The site on this DUF6916 domain-containing protein poses a mixed chemical problem. A binder has to meet the exposed backbone of a β-strand while accommodating acidic side chains, a lysine-bearing loop and a hydrophobic patch, all close together. Every structure and outcome described here is computed, and none comes from an experiment.

Target sequence: MLGELKAEHFLPLIDQDFTVTYPDYQETLKLYEIEHGKKSVAPGRFRDPFSLFFNGSDPERVLNQQIHPVTHPTLGTLEIFLVPLGRNENGTFYYQAVFS

Starting minibinder, 93 residues: MTIDELIDLLDARFGISDEIKENIRKALEKKENRESLGIDIDDVDEDDVFYISIKGDNEKGTYTFTFFFENFGFIITITVTKDGDVTVTRTNI

Computed backbone of the complex, before any changes:
Amino acid sequence: MLGELKAEHFLPLIDQDFTVTYPDYQETLKLYEIEHGKKSVAPGRFRDPFSLFFNGSDPERVLNQQIHPVTHPTLGTLEIFLVPLGRNENGTFYYQAVFS
Amino acid sequence: MTIDELIDLLDARFGISDEIKENIRKALEKKENRESLGIDIDDVDEDDVFYISIKGDNEKGTYTFTFFFENFGFIITITVTKDGDVTVTRTNI
């Protein structure tokens, strides 16, 4: 399922909320940027690489660099590897998800 | 690279709507906007684009497309509003 996603599936979801939910914790991620690389010509490659960039909402807790269950009403729950990149000026964190 | 090739590249990568395509096309057909793109866009192809990013703001109703021609030392930014206004800029890097 994740291997079939393309950048175009996320274009209409820019500026929308995605939710990361655990029994005792929930974080809201807002998709703010999609980055699309060059078309791959390597043998065995099936998808052009792209990245999603998210702003979190919680300035007191960073999501660890690991696979997280990320939910959106249109896509359902996806198992996405999130990389925390840094902290915004308002104290919240921002993240990258690479799809290659 | 032509106007149509640029629009086709955006569509191939992001699946943009026909409304966005038409608004970008109208803007790029204006002489002042084509002059902002400059001769450098005429000297590059689709394969010269290192990557394209898109940022959106649903509250403002804008999308901003940024084309990175890293090996040629410039970027092109196209901002589209929900009212159909398009701004085109070139930045040397």

At the start, the binder's first strand pairs with the target's, through backbone hydrogen bonds from Ile52 to target His36 and from Ile54 to target Ile34. The first helix lays Arg13 and Phe14 against target His36, and Tyr63 on the second strand touches target Leu11 and Ile14. Each design is made from the best so far, called the parent sequence, and all edits are to the binder.

R34Q changes an arginine in the third helix that has no lasting contact with the target. Built from the starting sequence, the variant is predicted to bind neither more strongly nor more weakly. Gln34 makes no lasting contact either, which probably explains the indifference, and the edit is not kept.

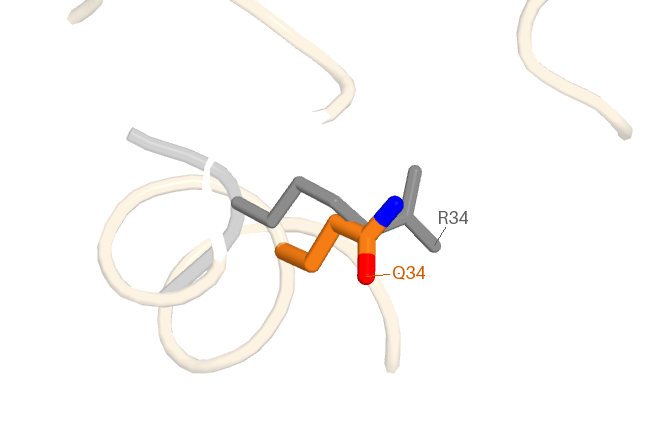
The R34Q site, with the old side chain gray and the new one orange; target residues, blue in close-ups, are too distant to be drawn here. In every panel, a dashed line is a polar contact in that particular model; a bond that most other predictions lack is treated as absent in the text.

Y51R and K55R change two first-strand residues, Tyr51 lying against target Glu35 and Lys55 against target Glu33. In the prediction, the double mutant looks like an improvement, and it becomes the parent sequence. Each arginine forms a salt bridge with the corresponding glutamate, Arg55 also reaches target Tyr32, and binder Phe50 gains a backbone hydrogen bond with target Lys38. Matching the acidic strand with positive charge is the likely benefit, though the two edits cannot be separated here.

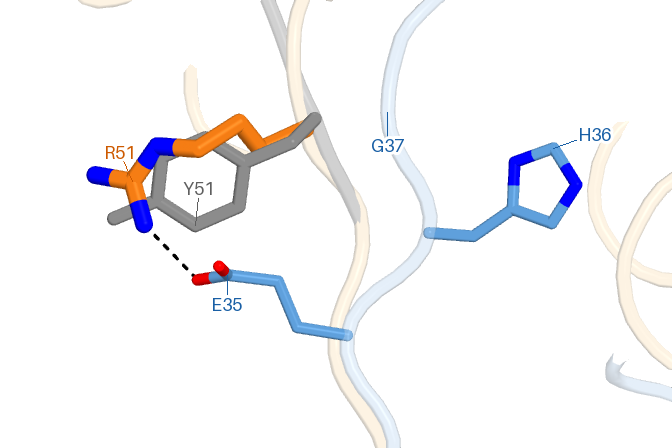
Y51R beside target Glu35, His36 and Gly37.

R13L replaces the first-helix arginine that rests on target His36 and hydrogen-bonds to its backbone. Predicted affinity is essentially unchanged, so the parent sequence stays. Leu13 still touches His36, without the hydrogen bond, while target Lys38 gains a contact with binder Leu9 and loses its bond to binder Asp47. The arginine's hydrogen bond seems dispensable.

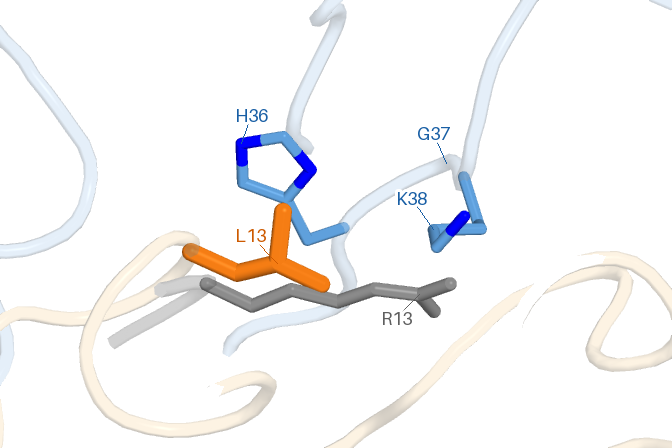
R13L with target His36, Gly37 and Lys38.

S53Y alters a first-strand serine that sits between target Glu33 and Glu35 and hydrogen-bonds to Glu33. When the edit is modeled, the complex is destabilized, and Ser53 is retained. Tyr53 touches both glutamates and bonds to Glu35 instead, but binder Ile54 loses its packing against target Ile34. The ring may be too bulky to let the strands sit closely.

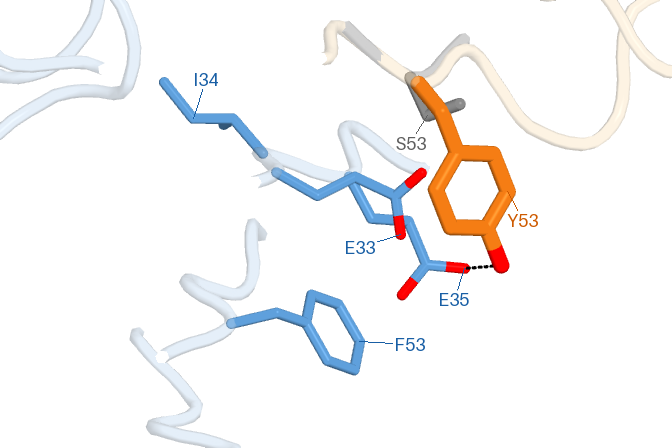
S53Y among target Glu33, Ile34, Glu35 and Phe53.

I16S, R51Y, I54T and Y63R come together. Loop residue Ile16 grazes target Leu11, Arg51 pairs with target Glu35, Ile54 fits against target Leu11, Ile14 and Ile34, and Tyr63 touches Ile14. As a set, the edits appear to disfavor binding strongly in the model, and none is kept. Ser16 and Arg63 make much the same contacts as before, but Tyr51 has no salt bridge and Thr54 no longer reaches Leu11. A lost charge pair and a hydroxyl on a hydrophobic patch are both plausible costs.

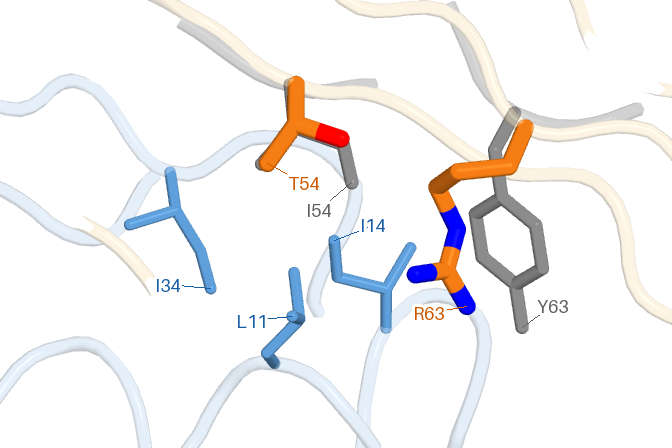
I54T and Y63R with target Leu11, Ile14 and Ile34.

V49S changes a loop valine that brushes target Lys38, and R55M removes the arginine that meets target Tyr32 and Glu33. This variant is predicted to be a weaker binder than the parent sequence and is dropped. Ser49 stays peripheral, while Met55 touches Glu33 with no salt bridge and no Tyr32 contact. Target Ile14 also trades a contact with binder Tyr63 for a hydrogen bond from Asn58. The missing charge is the likeliest cause, though it is not isolated.

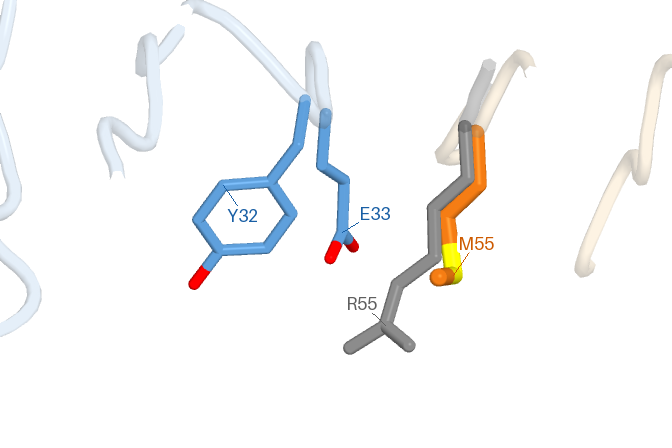
R55M beside target Tyr32 and Glu33.

F50I edits a first-strand residue whose backbone hydrogen-bonds to that of target Lys38. The modeled mutant looks like a wash and is not adopted. Ile50 makes the same bond, which apparently has no need of an aromatic side chain.

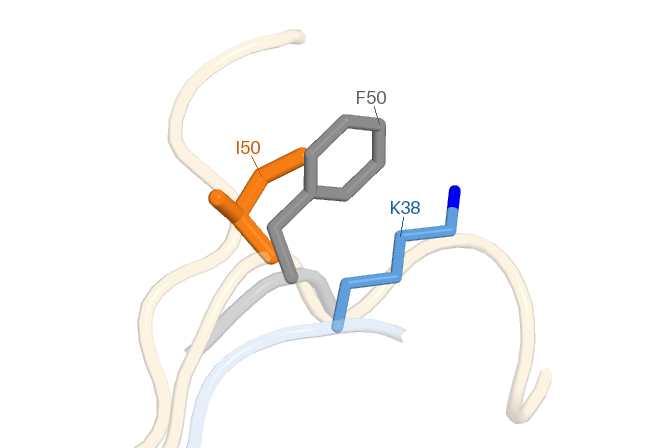
F50I next to target Lys38.

R51I replaces the arginine that forms a salt bridge with target Glu35. Computed affinity is reduced, so Arg51 stays. Ile51 still lies against the glutamate but cannot pair with its charge. Since isoleucine generally suits a strand, this single edit points to the charge as what matters.

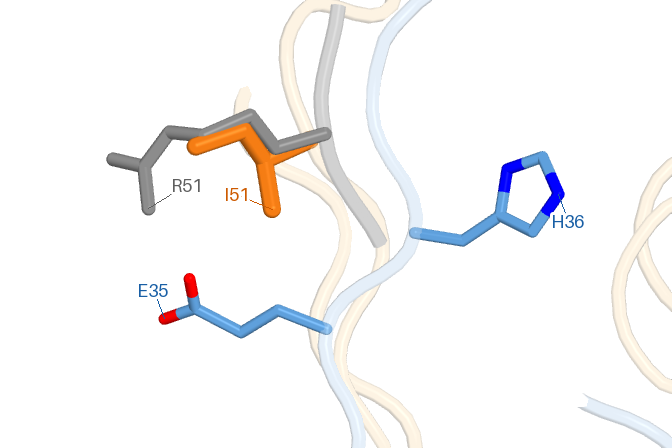
R51I with target Glu35 and His36.

D47N, R51E, I54F and R55K span the paired strand and the loop before it. Asp47 has a backbone hydrogen bond to target Lys38, the arginines pair with target Glu35 and Glu33, and Ile54 covers the hydrophobic patch. When these edits are modeled, the complex is greatly destabilized, and the parent sequence stands. Asn47 loses its contact, Glu51 puts a negative charge near Glu35, Phe54 gives up side-chain contact with target Ile34, and Lys55 only skims target Tyr32 and Glu33. Repulsion and an oversized ring probably contribute, in unknown shares.

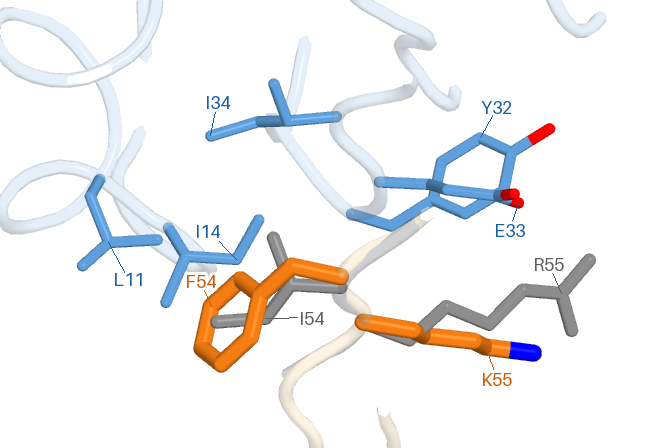
I54F and R55K with target Leu11, Ile14, Tyr32, Glu33 and Ile34.

I54V trims one carbon from the isoleucine that meets target Leu11, Ile14 and Ile34. Taken on its own, the edit is predicted to favor binding strongly, and it enters the parent sequence. Val54 keeps those contacts and the backbone bond to Ile34, while binder Tyr63 now rests on Leu11 and hydrogen-bonds to its backbone. A smaller, still nonpolar side chain may let the surfaces settle together, although the contacts only partly explain so large a gain.

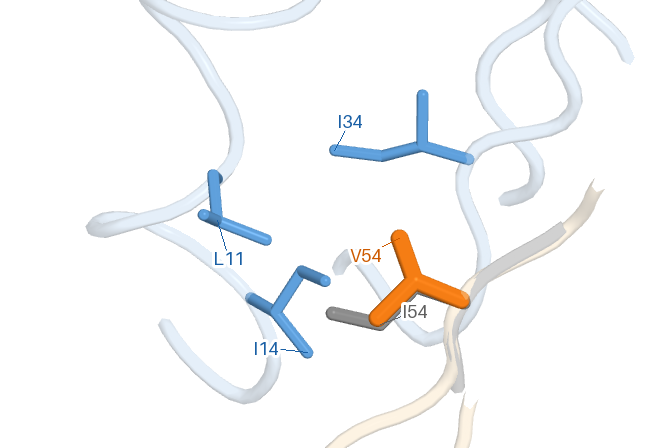
I54V against target Leu11, Ile14 and Ile34.

V44L and D45E, in a loop with no lasting target contact, accompany F50D and Y63H. Phe50 touches target Lys38 and pairs with its backbone, and Tyr63 engages target Leu11. The variant is expected to bind about as well as the parent sequence and is not carried forward. The loop residues remain uninvolved, Asp50 only grazes target Gly37 and Lys38, and His63 scarcely reaches Leu11. The contacts do not explain why these losses are tolerated.

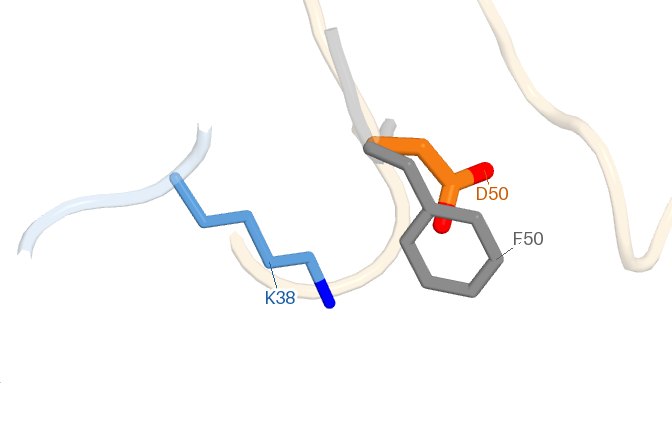
F50D next to target Lys38.

R55F puts a ring in place of the arginine that lies along target Tyr32 and pairs with Glu33. In the model, the mutant looks like a step backward, and Arg55 is retained. Phe55 touches both residues but forms no salt bridge, suggesting that covering this surface is no substitute for positive charge.

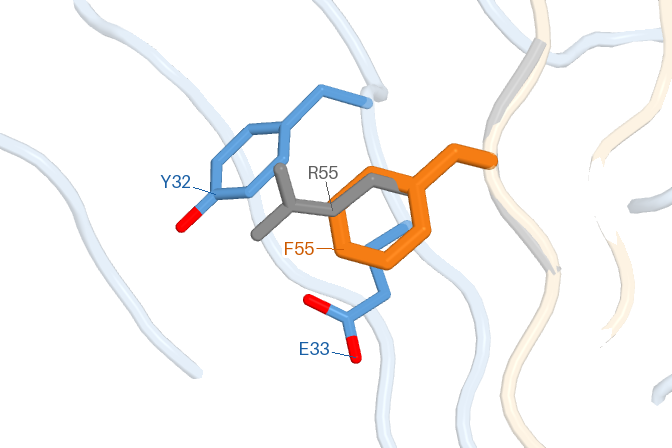
R55F beside target Tyr32 and Glu33.

R13I, F50E, N58P and Y63R surround the center of the interface. Arg13 contacts target His36, Phe50 target Lys38, loop residue Asn58 target Asp15, and Tyr63 target Leu11. Predicted affinity is improved, and this design becomes the parent sequence. Ile13 touches target His36 and Lys39 and makes a backbone hydrogen bond with target Glu8. Glu50 adds a salt bridge to Lys38, Pro58 rests on Asp15, and Arg63 pairs with Asp15 while bonding to the backbone of target Ile14.

Elsewhere, binder Leu9 and Ala12 meet Lys39, Gly56 extends the strand pairing to target Tyr32, and binder Asp57 no longer sits near Asp15. Better charge matching at both ends of the site is a reasonable explanation, but no single edit can take the credit.

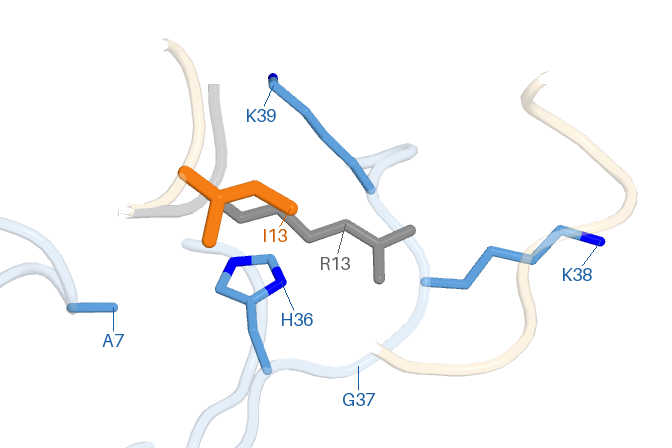
R13I with target Ala7, His36, Gly37, Lys38 and Lys39.

E50D and R51K shorten the residues that form salt bridges with target Lys38 and Glu35, keeping their charges. The modeled complex is essentially unaffected, and the parent sequence stays. Lys51 preserves its salt bridge, whereas Asp50 keeps only the backbone bond. Either basic residue seems to serve at 51, and the bridge from 50 may be worth little.

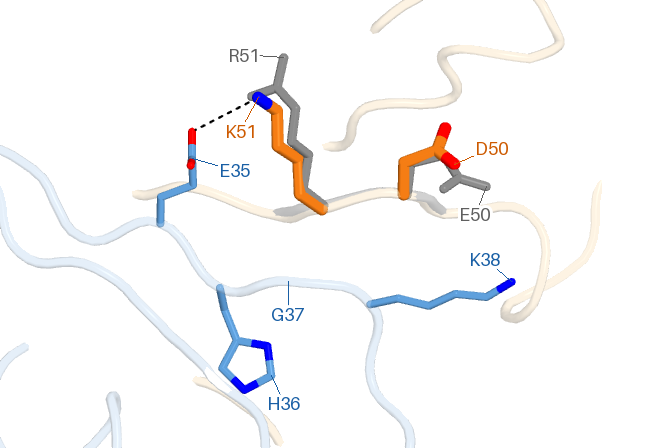
R51K and E50D along target Glu35, His36, Gly37 and Lys38.

D47N neutralizes the loop aspartate whose backbone hydrogen-bonds to target Lys38. By itself, the edit appears neutral for predicted binding and is not kept. Asn47 makes the same bond, as is reasonable for an interaction that uses the main chain.

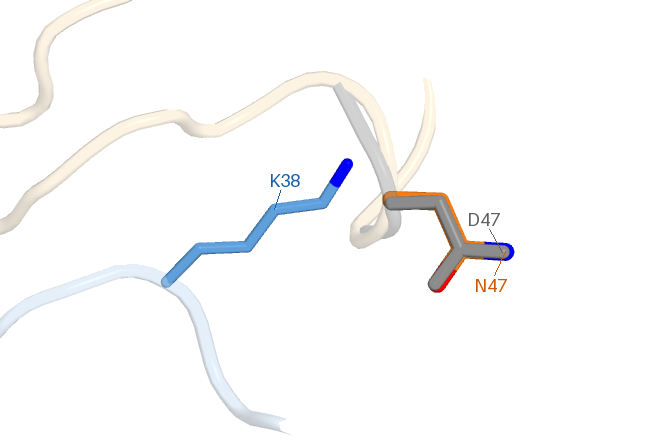
D47N near target Lys38.

I13V shortens the isoleucine in contact with target Glu8, His36 and Lys39, and R55K replaces the arginine at target Tyr32 and Glu33. The variant is computed to be neither stronger nor weaker than the parent sequence, which stands. Val13 retains only His36, Lys55 touches Glu33 without a salt bridge, and binder Asp57 gains a backbone hydrogen bond to target Asp15. Unlike methionine or phenylalanine, lysine keeps a positive charge near Glu33, which may be enough.

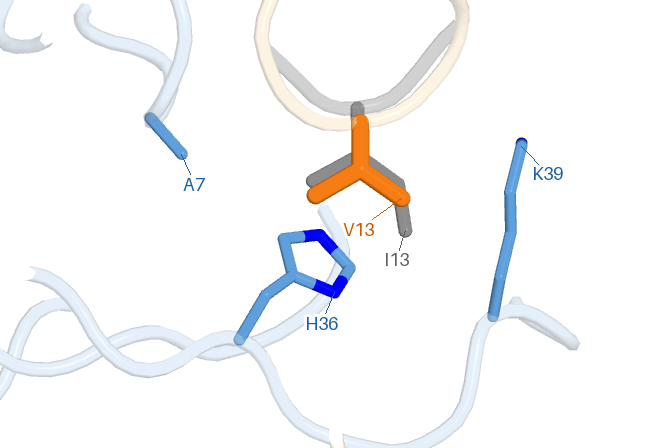
I13V with target Ala7, His36 and Lys39.

G56R adds a side chain to the first-strand glycine that pairs with the backbone of target Tyr32. The mutant looks like a setback in the prediction, so Gly56 stays. Arg56 keeps the backbone bond, touches target Ile14 and forms a salt bridge with target Asp15. However, binder Arg63 loses its hold on Ile14, and Ala12 leaves target Lys39. The new arginine seems to compete for a spot that Arg63 already fills.

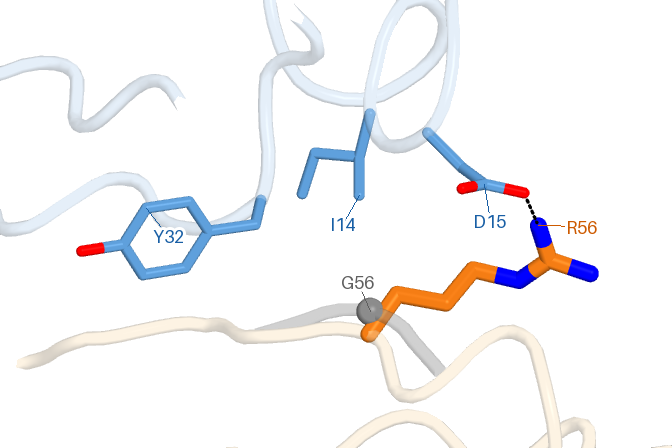
G56R with target Ile14, Asp15 and Tyr32.

L9W, I13R, V54M and G56R involve the first helix and first strand. Leu9 and Ile13 both touch target Lys39, Val54 sits on the hydrophobic patch, and Gly56 pairs with target Tyr32. Expected affinity is sharply reduced, and the edits are discarded. Trp9 has no stable contact, Arg13 touches only target His36, and Met54 loses packing against target Leu11 and Ile34. Arg56 again reaches target Asp15 as Arg63 loses its bond to target Ile14. Poorer fit at the patch and helix probably adds to the cost seen with G56R alone.

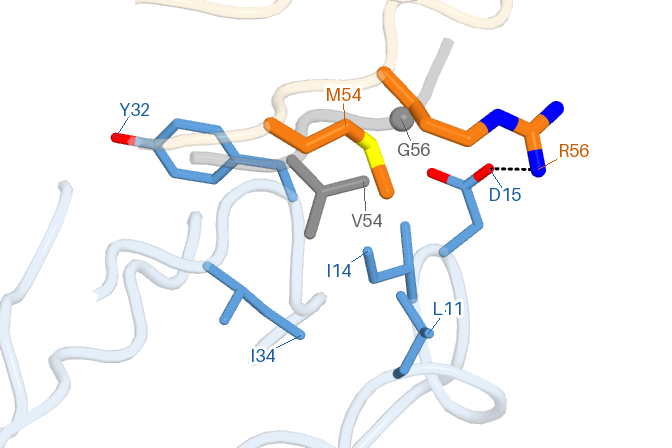
V54M and G56R with target Leu11, Ile14, Asp15, Tyr32 and Ile34.

S53Y, R55Y, P58H and R63V all face acidic residues: Ser53 lies by target Glu33 and Glu35, Arg55 pairs with Glu33, and Pro58 and Arg63 meet target Asp15. When the set is modeled, the complex is severely destabilized, and the parent sequence is retained. Tyr53 and His58 hydrogen-bond to Glu35 and Asp15 respectively, but Tyr55 touches only target Tyr32, Val63 loses contact, and binder Val54 no longer nestles against target Ile34. The new hydrogen bonds apparently cannot repay the lost charge pairs and packing.

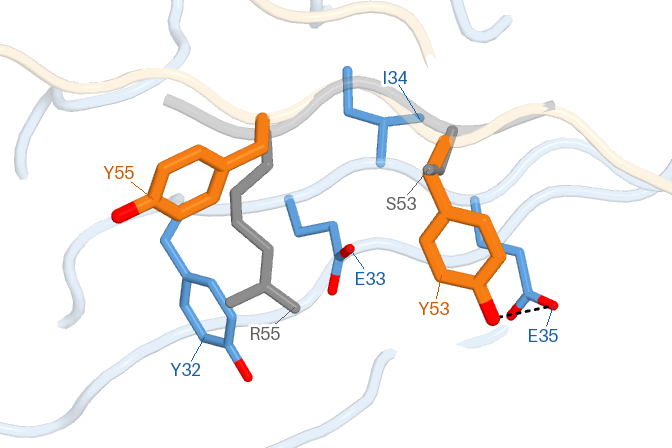
S53Y and R55Y along target Tyr32, Glu33, Ile34 and Glu35.

The best design overall carries R13I, F50E, Y51R, I54V, K55R, N58P and Y63R. It is predicted to bind far better than the starting design, and its interface is modeled with confidence.

Final sequence: MTIDELIDLLDAIFGISDEIKENIRKALEKKENRESLGIDIDDVDEDDVERISVRGDPEKGTRTFTFFFENFGFIITITVTKDGDVTVTRTNI

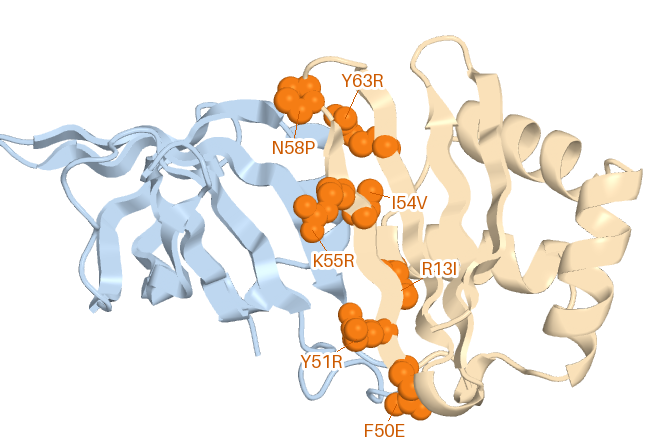
The whole final complex, with the target pale blue, the binder pale orange and the side chains that differ from the start as orange spheres.

The predictions favor a binder whose strand pairs with the target's backbone, from binder positions 50, 52, 54 and 56 to target Lys38, His36, Ile34 and Tyr32. Position 54 does best with a compact nonpolar side chain on target Leu11, Ile14 and Ile34. Valine is well ahead of isoleucine, while threonine, phenylalanine and methionine appear only in much poorer designs with several edits. Positions 51 and 55 call for positive charge opposite target Glu35 and Glu33, supplied by arginine, with lysine tolerated at either in the best design's background. Arg63 suits target Asp15 and Ile14 in the company of Ile13, Glu50 and Pro58, though its own share is unknown. Positions 13, 47 and 50 accept some variety.

The predictions argue against uncharged or acidic residues at 51, uncharged ones at 55, and bulky replacements for Ser53 and Gly56. Tyrosine at 53 and arginine at 56 each gain a polar contact of their own, but their neighbors lose hold of the target's hydrophobic patch.